# An antibody Fv against a phage head-tail adapter, variant by variant

We begin with an antibody Fv modelled against a phage head-tail adapter protein from Lactobacillaceae.

Target: MKTTYKRPTTSSGDLRTPIAFYRMTENEGIEPGEMLTEPLFECLSQAYAPSNKDNAILETHGVKRGVTVKIRDTRGGFFPKNNDGAVIDDYRYQNVHGENIVWNVVDVRPDFEDDRFIVVVLGESE

Starting design: VH: QITLKESGPTLVKPTQTLTLTCTVSGFSLTDNIVHWIRQPPGKALEWLGVIYYTGWKSYNAAFMSRLTITKDNSKNQVVLTMNNMDPVDTATYYCARLDNDTETLAYWGQGTLVTVSS VL: DIQMTQSPSSLSASVGDRVTITCKASQDISVFLAWYQQKPGKAPKLLIYDADSLHTGVPDRFSGSGYGTDFTFTISSLQPEDIATYFCQQYLNSQATFGQGTKLEIK

Structure prediction before any mutation:
């Protein structure tokens, strides 16, 4: 039996990143300069660099820049769908003007190491 | 030692603006998340809002129109401002820090009772 | 909005009794529920997180269970110092929605 590696206690800056999700319709797609008025769901996330698998998924969708987030599995409520919008409250994910980048949901899957969470692959719109 | 302490007026007249300050010690506001919660006498805890690392905020919709939360990282202070106070706003007001390990509200201030009356 | 409905509103029990309190969420919140103890005149104290995990320093007579919408908090053998009001709270989303509380008294 393989011992599962346990990460050290996470600092507040590494795993406590706020994220807000927005449901987009055909008529309300994410456009440059367009403001989303109300998030559908706000929660905390762990944001990290896309894995090789995630980068392959991003490339399949023609997306060059991405971020992977882990969030609590919402099961009975909001569930992120492909092409939903997302905004992350972290300086690493802001543009040169200090504005939050608007991401698109590209993939959603269970966290294989902890079934209480799901993993969401986000891509920057072109 | 992690501490939070609420301070401000204990008596406010109807229509006045309440300003409460949460002074924190033992942790940095740049790396930690603080919530405001209130409790009317003998009633349930009522979440008011949260302020995150870069100053991003989320408010309870019932209070959004008259509630503002701000912070000053260098002074270790989180400030609650609530406009147009009413006697139903009489409550003990708490600030609380999210715990990094459990992601729950494990650290609370002692609370401050604010009475709203003529 | 996620609502938390707690029952009973109040409860009287004798020292040594097993005490059970329930909390129902208006939607599936997985395991993301905490239980707090609040003694008179004091701030709430975290007892249980993720439905069934004891917070550091909490006596093991306290326990929790549940998944989805229905959650249970149990004191296996009531002690005099356990007189308090108990609250559940969901944290699936950013809003820290609390149940209305259960006031526990000694007979």
């Amino acid at each position: 039996m393989k011992t599962t590696y346990k990460r050290p206690t996470t600092s507040s800056g590494d795993l406590r990143t706020p994220i807000a999700f927005y449901r987009m319709t055909e008529n309300e797609g994410i456009e440059p300069g367009e403001m989303l008025t109300e998030p559908l769901f706000e929660c905390l996330s762990q944001a990290y660099a896309p894995s090789n698998k995630d980068n392959a998924i991003l490339e399949t969708h023609g997306v060059k820049r991405g971020v992977t987030v882990k969030i609590r599995d919402t099961r009975g409520g909001f569930f992120p769908k492909n092409n939903d919008g997302a905004v992350i409250d972290d300086y690493r994910y802001q543009n040169v003007h200090g504005e939050n980048i608007v991401w698109n949901v590209v993939d959603v899957r269970p966290d294989f190491e902890d079934d209480r969470f799901i993993v969401v692959v986000l891509g920057e719109s072109e | 030692q992690i501490t939070l302490k609420e301070s401000g007026p204990t008596l406010v007249k109807p229509t006045q603006t309440l300003t409460l300050t949460c002074t924190v010690s033992g942790f940095s506001l740049t790396d930690n998340i603080v919530h405001w919660i209130r409790q009317p006498p003998g009633k349930a805890l009522e979440w008011l809002g949260v302020i995150y690392y870069t100053g991003w905020k989320s408010y309870n919709a019932a209070f959004m129109s008259r509630l503002t939360i701000t912070k000053d990282n260098s002074k270790n202070q989180v400030v609650l401002t609530m406009n147009n106070m009413d006697p139903v706003d009489t409550a003990t007001y708490y600030c609380a820090r999210l715990d990094n390990d459990t992601e729950t509200l494990a650290y609370w201030g002692q609370g401050t009772l604010v009475t709203v009356s003529s | 909005d996620i609502q938390m409905t707690q029952s009973p509103s109040s409860l009287s029990a004798s020292v040594g009794d097993r005490v059970t309190i329930t909390c129902k969420a208006s939607q599936d919140i997985s395991v993301f529920l905490a239980w707090y103890q609040q003694k008179p005149g004091k701030a709430p104290k975290l007892l249980i997180y993720d439905a069934d995990s004891l917070h550091t320093g909490v006596p093991d007579r306290f326990s929790g269970s549940g998944y989805g919408t229905d959650f249970t908090f149990t004191i296996s053998s009531l002690q005099p110092e356990d007189i308090a009001t108990y609250f559940c709270q969901q944290y699936l989303n950013s809003q820290a929605t609390f149940g209305q509380g259960t006031k526990l008294e000694i007979k």

Residues are numbered sequentially along each chain, not by an antibody scheme. Heavy-chain CDR-H2 lay over the target's Arg16, Pro18 and Asp89, while light-chain CDR-L3 ran alongside its Phe41 and Glu42. From CDR-H3, heavy-chain Glu103 made a salt bridge to target Arg72. Every structure and outcome here was predicted by computer, and none was measured.

## Heavy-chain W56R and N100Y, light-chain S94M

Swapping in these three substitutions left the Fv a stronger predicted binder. Heavy-chain Trp56 had covered target Pro18, Ile19, Ala20 and Asp89; arginine instead bridged two target acids, Glu42 and Asp89. Heavy-chain Tyr100 leaned on target Arg16, which asparagine had only grazed. Light-chain Met94 kept serine's backbone-to-backbone hydrogen bond with target Glu42 and reached Cys43. The credit could not be divided, and the trio became our working design.

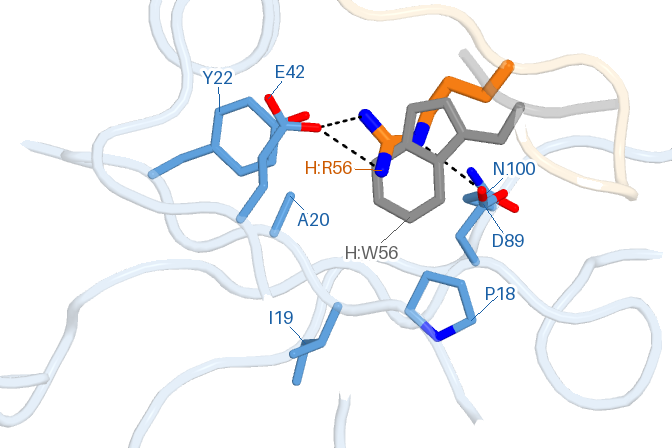
Heavy-chain W56R, with the old side chain gray, the new one orange, and target residues including Pro18, Glu42 and Asp89 blue. Dashes in these pictures mark polar contacts in a single prediction; the text follows the consensus of the predictions, so the two can differ.

## Light-chain Q27N

Predicted affinity after Q27N stood above that of the working design. Glutamine had brushed target Gly77, and asparagine made no lasting contact. Elsewhere, heavy-chain Tyr53 traded a hydrogen bond to target Asp90 for bonds to Arg16 and Asp89. The local contacts did not explain the gain, but the substitution was carried forward.

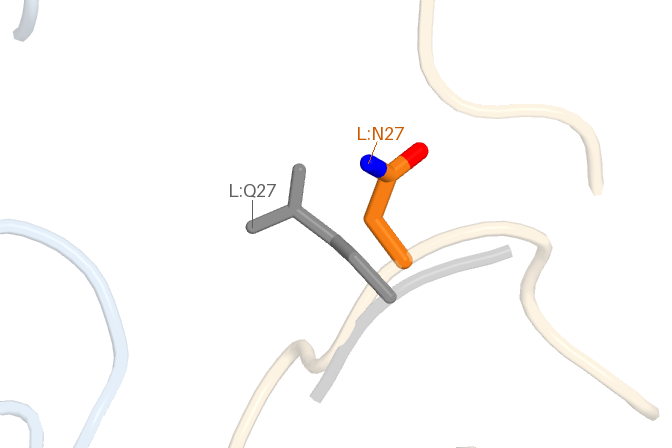
Light-chain Q27N, with the old binder overlaid on the new pose and no target residue near enough to draw.

## Heavy-chain Y52V

Binding was modelled for Y52V, which hurt it. Valine still touched target Pro18 and Asp89, but lost tyrosine's packing and hydrogen bond with target Glu42. Neighbouring backbone bonds to the target went too, suggesting that the ring helped seat the loop. Tyrosine stayed.

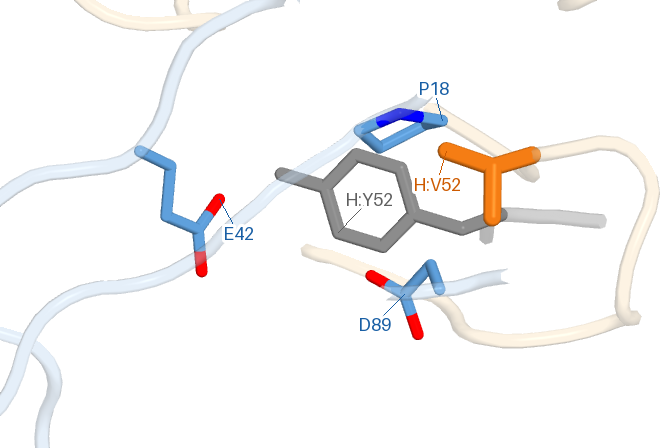
Heavy-chain Y52V beside target Pro18, Glu42 and Asp89.

## Heavy-chain Y53G

With Y53G, the Fv was predicted to bind about equally well. Glycine gave up tyrosine's contacts with target Arg16, Pro18 and Asp89, keeping a backbone hydrogen bond to target Tyr91. New packing elsewhere, including heavy-chain Glu103 on target Leu44, may have compensated. So a side chain could look busy and still be dispensable. The working design was unchanged.

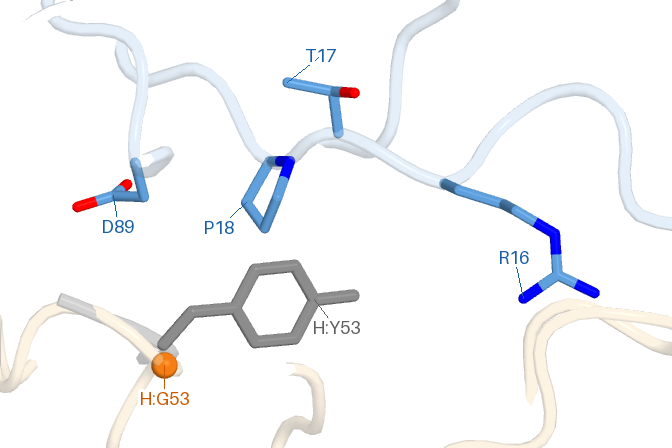
Heavy-chain Y53G with target Arg16, Thr17, Pro18 and Asp89.

## Heavy-chain Y52Q, light-chain L92N and N93L

Computed affinity after these substitutions fell below the working design's. The pose shifted, and heavy-chain Gln52 lost target Glu42 and only skimmed Pro18 and Asp89. Light-chain Asn92 exchanged leucine's packing on target Phe41 and Thr74 for hydrogen bonds to the target backbone, while light-chain Leu93 kept target Phe41 and added Pro39. Losing the tyrosine echoed Y52V, though the cause was not isolated. None was kept.

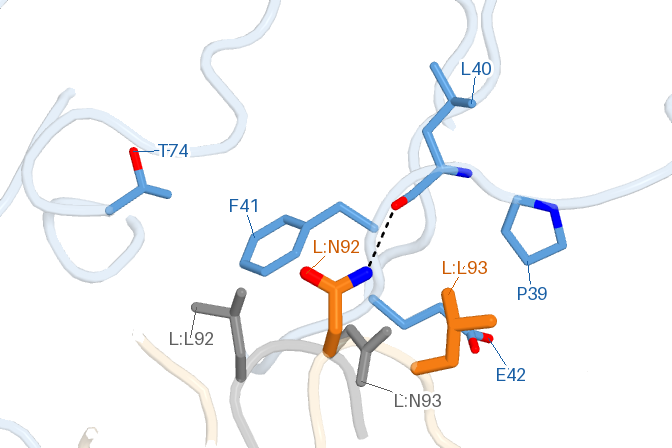
Light-chain L92N and N93L along target Pro39 to Glu42, with Thr74.

## Heavy-chain R56W and L98Q, light-chain L92I

This combination hurt predicted binding badly. Beforehand, heavy-chain Arg56 had paired with target Glu42 and Asp89, heavy-chain Leu98 had just reached target Leu44, and light-chain Leu92 had rested on target Phe41 and Thr74. The variant could not be placed reliably, so we had no new contacts to read. Losing the salt bridges was a plausible contributor, but unproven, and the set was dropped.

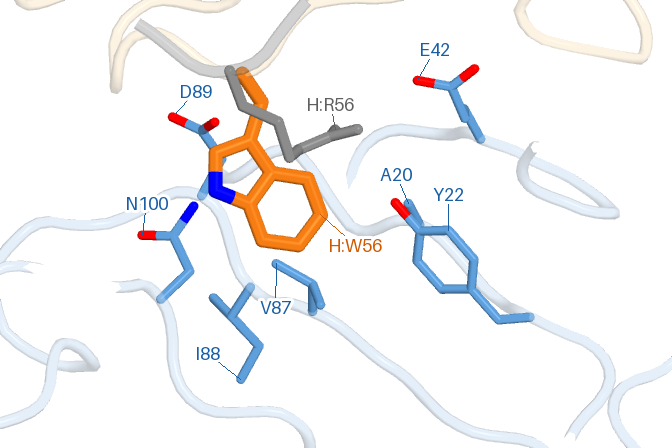
Heavy-chain R56W, laid onto the earlier pose near target Ala20, Glu42 and Asp89.

## Heavy-chain Y52N and T54K, light-chain S30Q

Introducing these three left a far weaker predicted binder. Heavy-chain Tyr52 had hydrogen-bonded to target Glu42, and heavy-chain Thr54 to target Asp89, whereas light-chain Ser30 had scarcely met the target. Again no trustworthy pose emerged. Lysine might seem a good partner for aspartate, but perhaps it was too long for threonine's place; the missing tyrosine was another suspect. The working design stood.

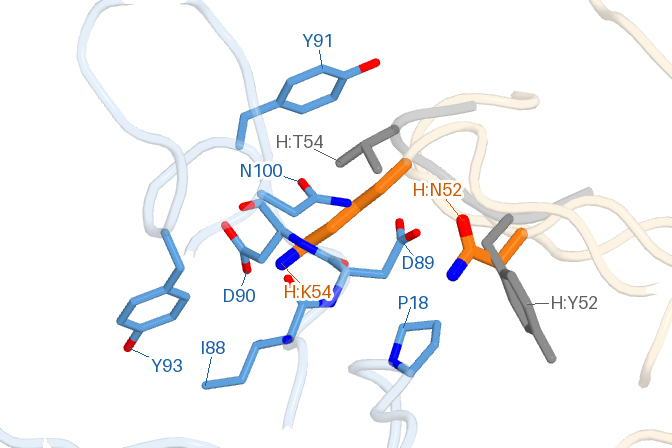
Heavy-chain T54K and Y52N, laid onto the earlier pose near target Pro18, Asp89, Asp90 and Tyr91.

## Heavy-chain Y53V and Y100E, light-chain S30E

Modelled affinity for this variant lay far below the working design's. Heavy-chain Val53 kept only a backbone bond to target Asp89, and heavy-chain Glu100 still touched target Arg16 but lost Leu44. Light-chain Glu30 turned a glancing contact into a salt bridge with target Arg75, which did not rescue the variant. Since glycine had been tolerated at heavy-chain 53, losing that ring alone seemed an unlikely explanation. All three were discarded.

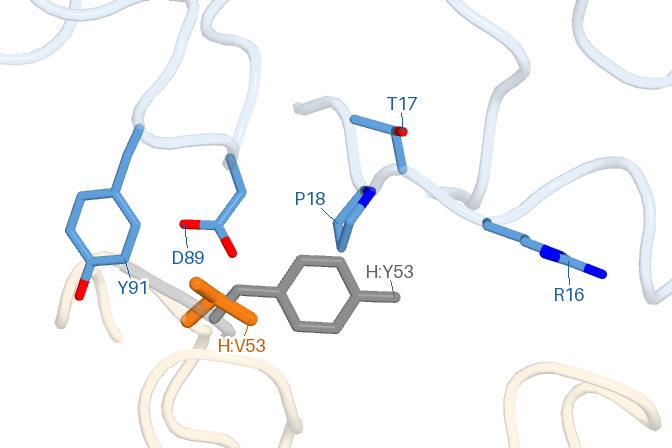
Heavy-chain Y53V among target Arg16, Pro18, Asp89 and Tyr91.

## Heavy-chain Y53M, Y59Q and E103Y

Binding was computed for these substitutions, and it weakened. Heavy-chain Met53 held target Pro18 but let go of Arg16, and heavy-chain 59 made no steady contact either way. Heavy-chain Tyr103 lay against target Leu15, Leu44 and Arg72, at the price of the salt bridge to Arg72. Packing may have been a poor trade for charge pairing, though that was never tested alone. Nothing was carried forward.

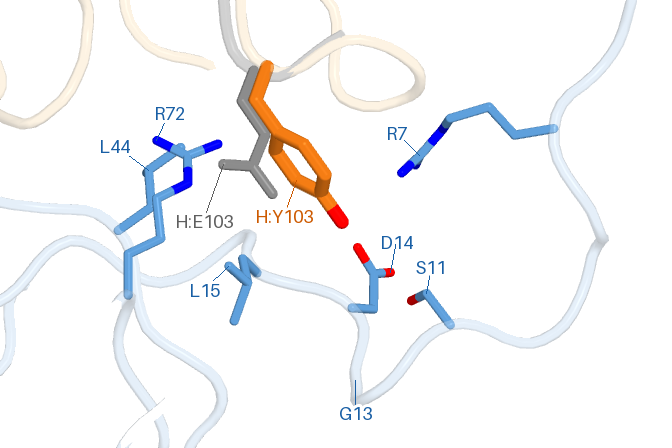
Heavy-chain E103Y near target Leu15, Leu44 and Arg72, with the old binder overlaid on the new pose.

## Heavy-chain T54S

Swapping in T54S made the Fv a weaker predicted binder. Serine preserved the side-chain hydrogen bond to target Asp89, but lost the backbone bond and the packing against target Asp89, Asp90 and Tyr91. The difference was just a methyl group, which apparently helped the residue nestle into that target loop. Threonine remained.

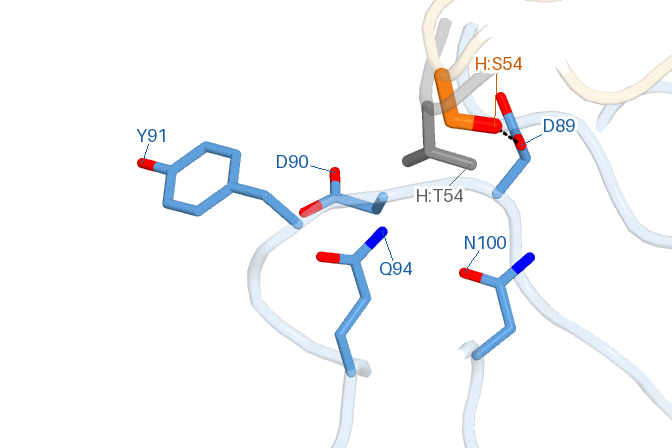
Heavy-chain T54S against target Asp89, Asp90 and Tyr91.

## Heavy-chain Y100N

Expected affinity after Y100N stood below the working design's. Asparagine still met target Arg16 but no longer reached Leu44, although other binder residues picked up that leucine. This reversal isolated one substitution from our first variant, and suggested that a ring spanning both target residues was useful in itself. Tyrosine was retained.

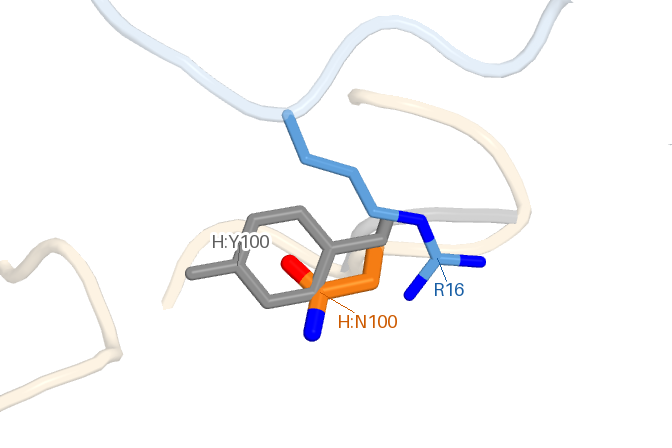
Heavy-chain Y100N beside target Arg16, with the old binder overlaid on the new pose.

## Light-chain N93T

When N93T was modelled, binding suffered. Both asparagine and threonine sat against target Phe41, and light-chain Met94 even gained a contact with target Leu44. The contacts offered no explanation, and asparagine stayed.

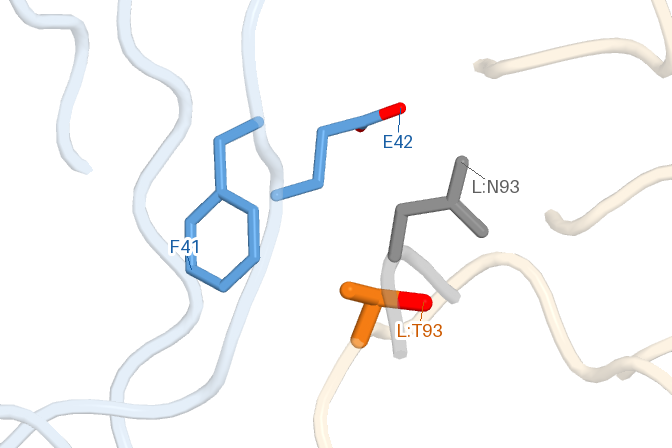
Light-chain N93T next to target Phe41 and Glu42.

## Light-chain Q95R

Putting in Q95R gave a stronger predicted binder. Glutamine had made no steady contact, whereas arginine formed salt bridges with target Glu38 and Glu42. Its length and positive charge probably let it use this acidic patch without displacing other contacts. It joined the working design.

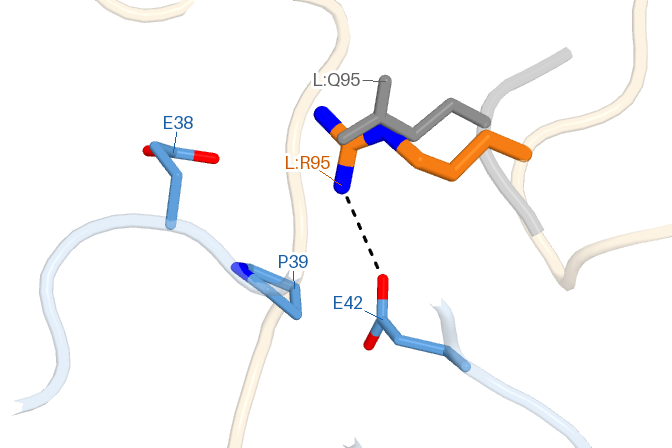
Light-chain Q95R with target Glu38, Pro39 and Glu42.

## Heavy-chain I33F

Predicted affinity after I33F was about level with the working design's. Phenylalanine kept isoleucine's contact with target Pro18 and added Leu44. Meanwhile, heavy-chain Tyr53 lost hydrogen bonds to target Arg16 and Asp89 and gained one to Asp90. Gains and losses may have cancelled, and isoleucine stayed.

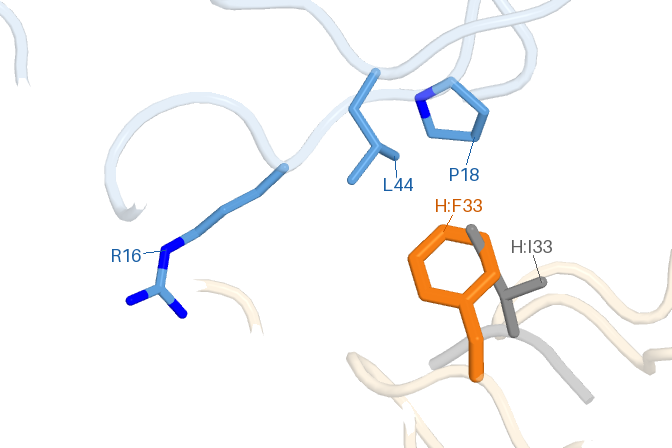
Heavy-chain I33F near target Arg16, Pro18 and Leu44.

## The resulting design and what the target wanted

The best design carried heavy-chain W56R and N100Y with light-chain Q27N, S94M and Q95R. It had a confidently modelled interface and was predicted to bind far better than the start.

Final design: VH: QITLKESGPTLVKPTQTLTLTCTVSGFSLTDNIVHWIRQPPGKALEWLGVIYYTGRKSYNAAFMSRLTITKDNSKNQVVLTMNNMDPVDTATYYCARLDYDTETLAYWGQGTLVTVSS VL: DIQMTQSPSSLSASVGDRVTITCKASNDISVFLAWYQQKPGKAPKLLIYDADSLHTGVPDRFSGSGYGTDFTFTISSLQPEDIATYFCQQYLNMRATFGQGTKLEIK

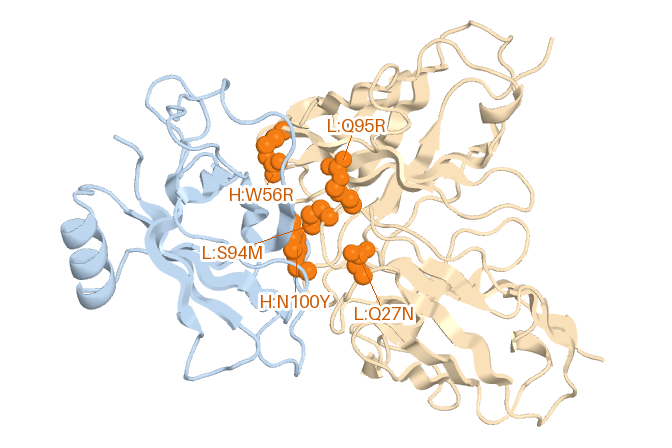
The final complex, with the target pale blue, the binder pale orange and side chains that differ from the start as orange spheres.

So what should we take away? The predictions favored positive charge facing the target's Glu38, Glu42 and Asp89: arginine at light-chain 95 and, on evidence from combined substitutions only, at heavy-chain 56. With the same caveat, they favored glutamate at heavy-chain 103 opposite target Arg72.

They also favored particular shapes on the heavy chain: tyrosine at 52 reaching from target Pro18 to Glu42, threonine at 54 tucked against the target's Asp89 loop, and tyrosine at 100 spanning target Arg16 and Leu44. Light-chain Leu92, Asn93 and Met94 lined the target strand from Phe41 to Cys43, and asparagine was preferred at light-chain 27 and 93 for unclear reasons. Heavy-chain 53 tolerated glycine, and 33 tolerated phenylalanine.

The predictions argued against shrinking heavy-chain 52, 54 or 100, against combinations that removed existing salt bridges, and against assuming that an added contact meant a better binder.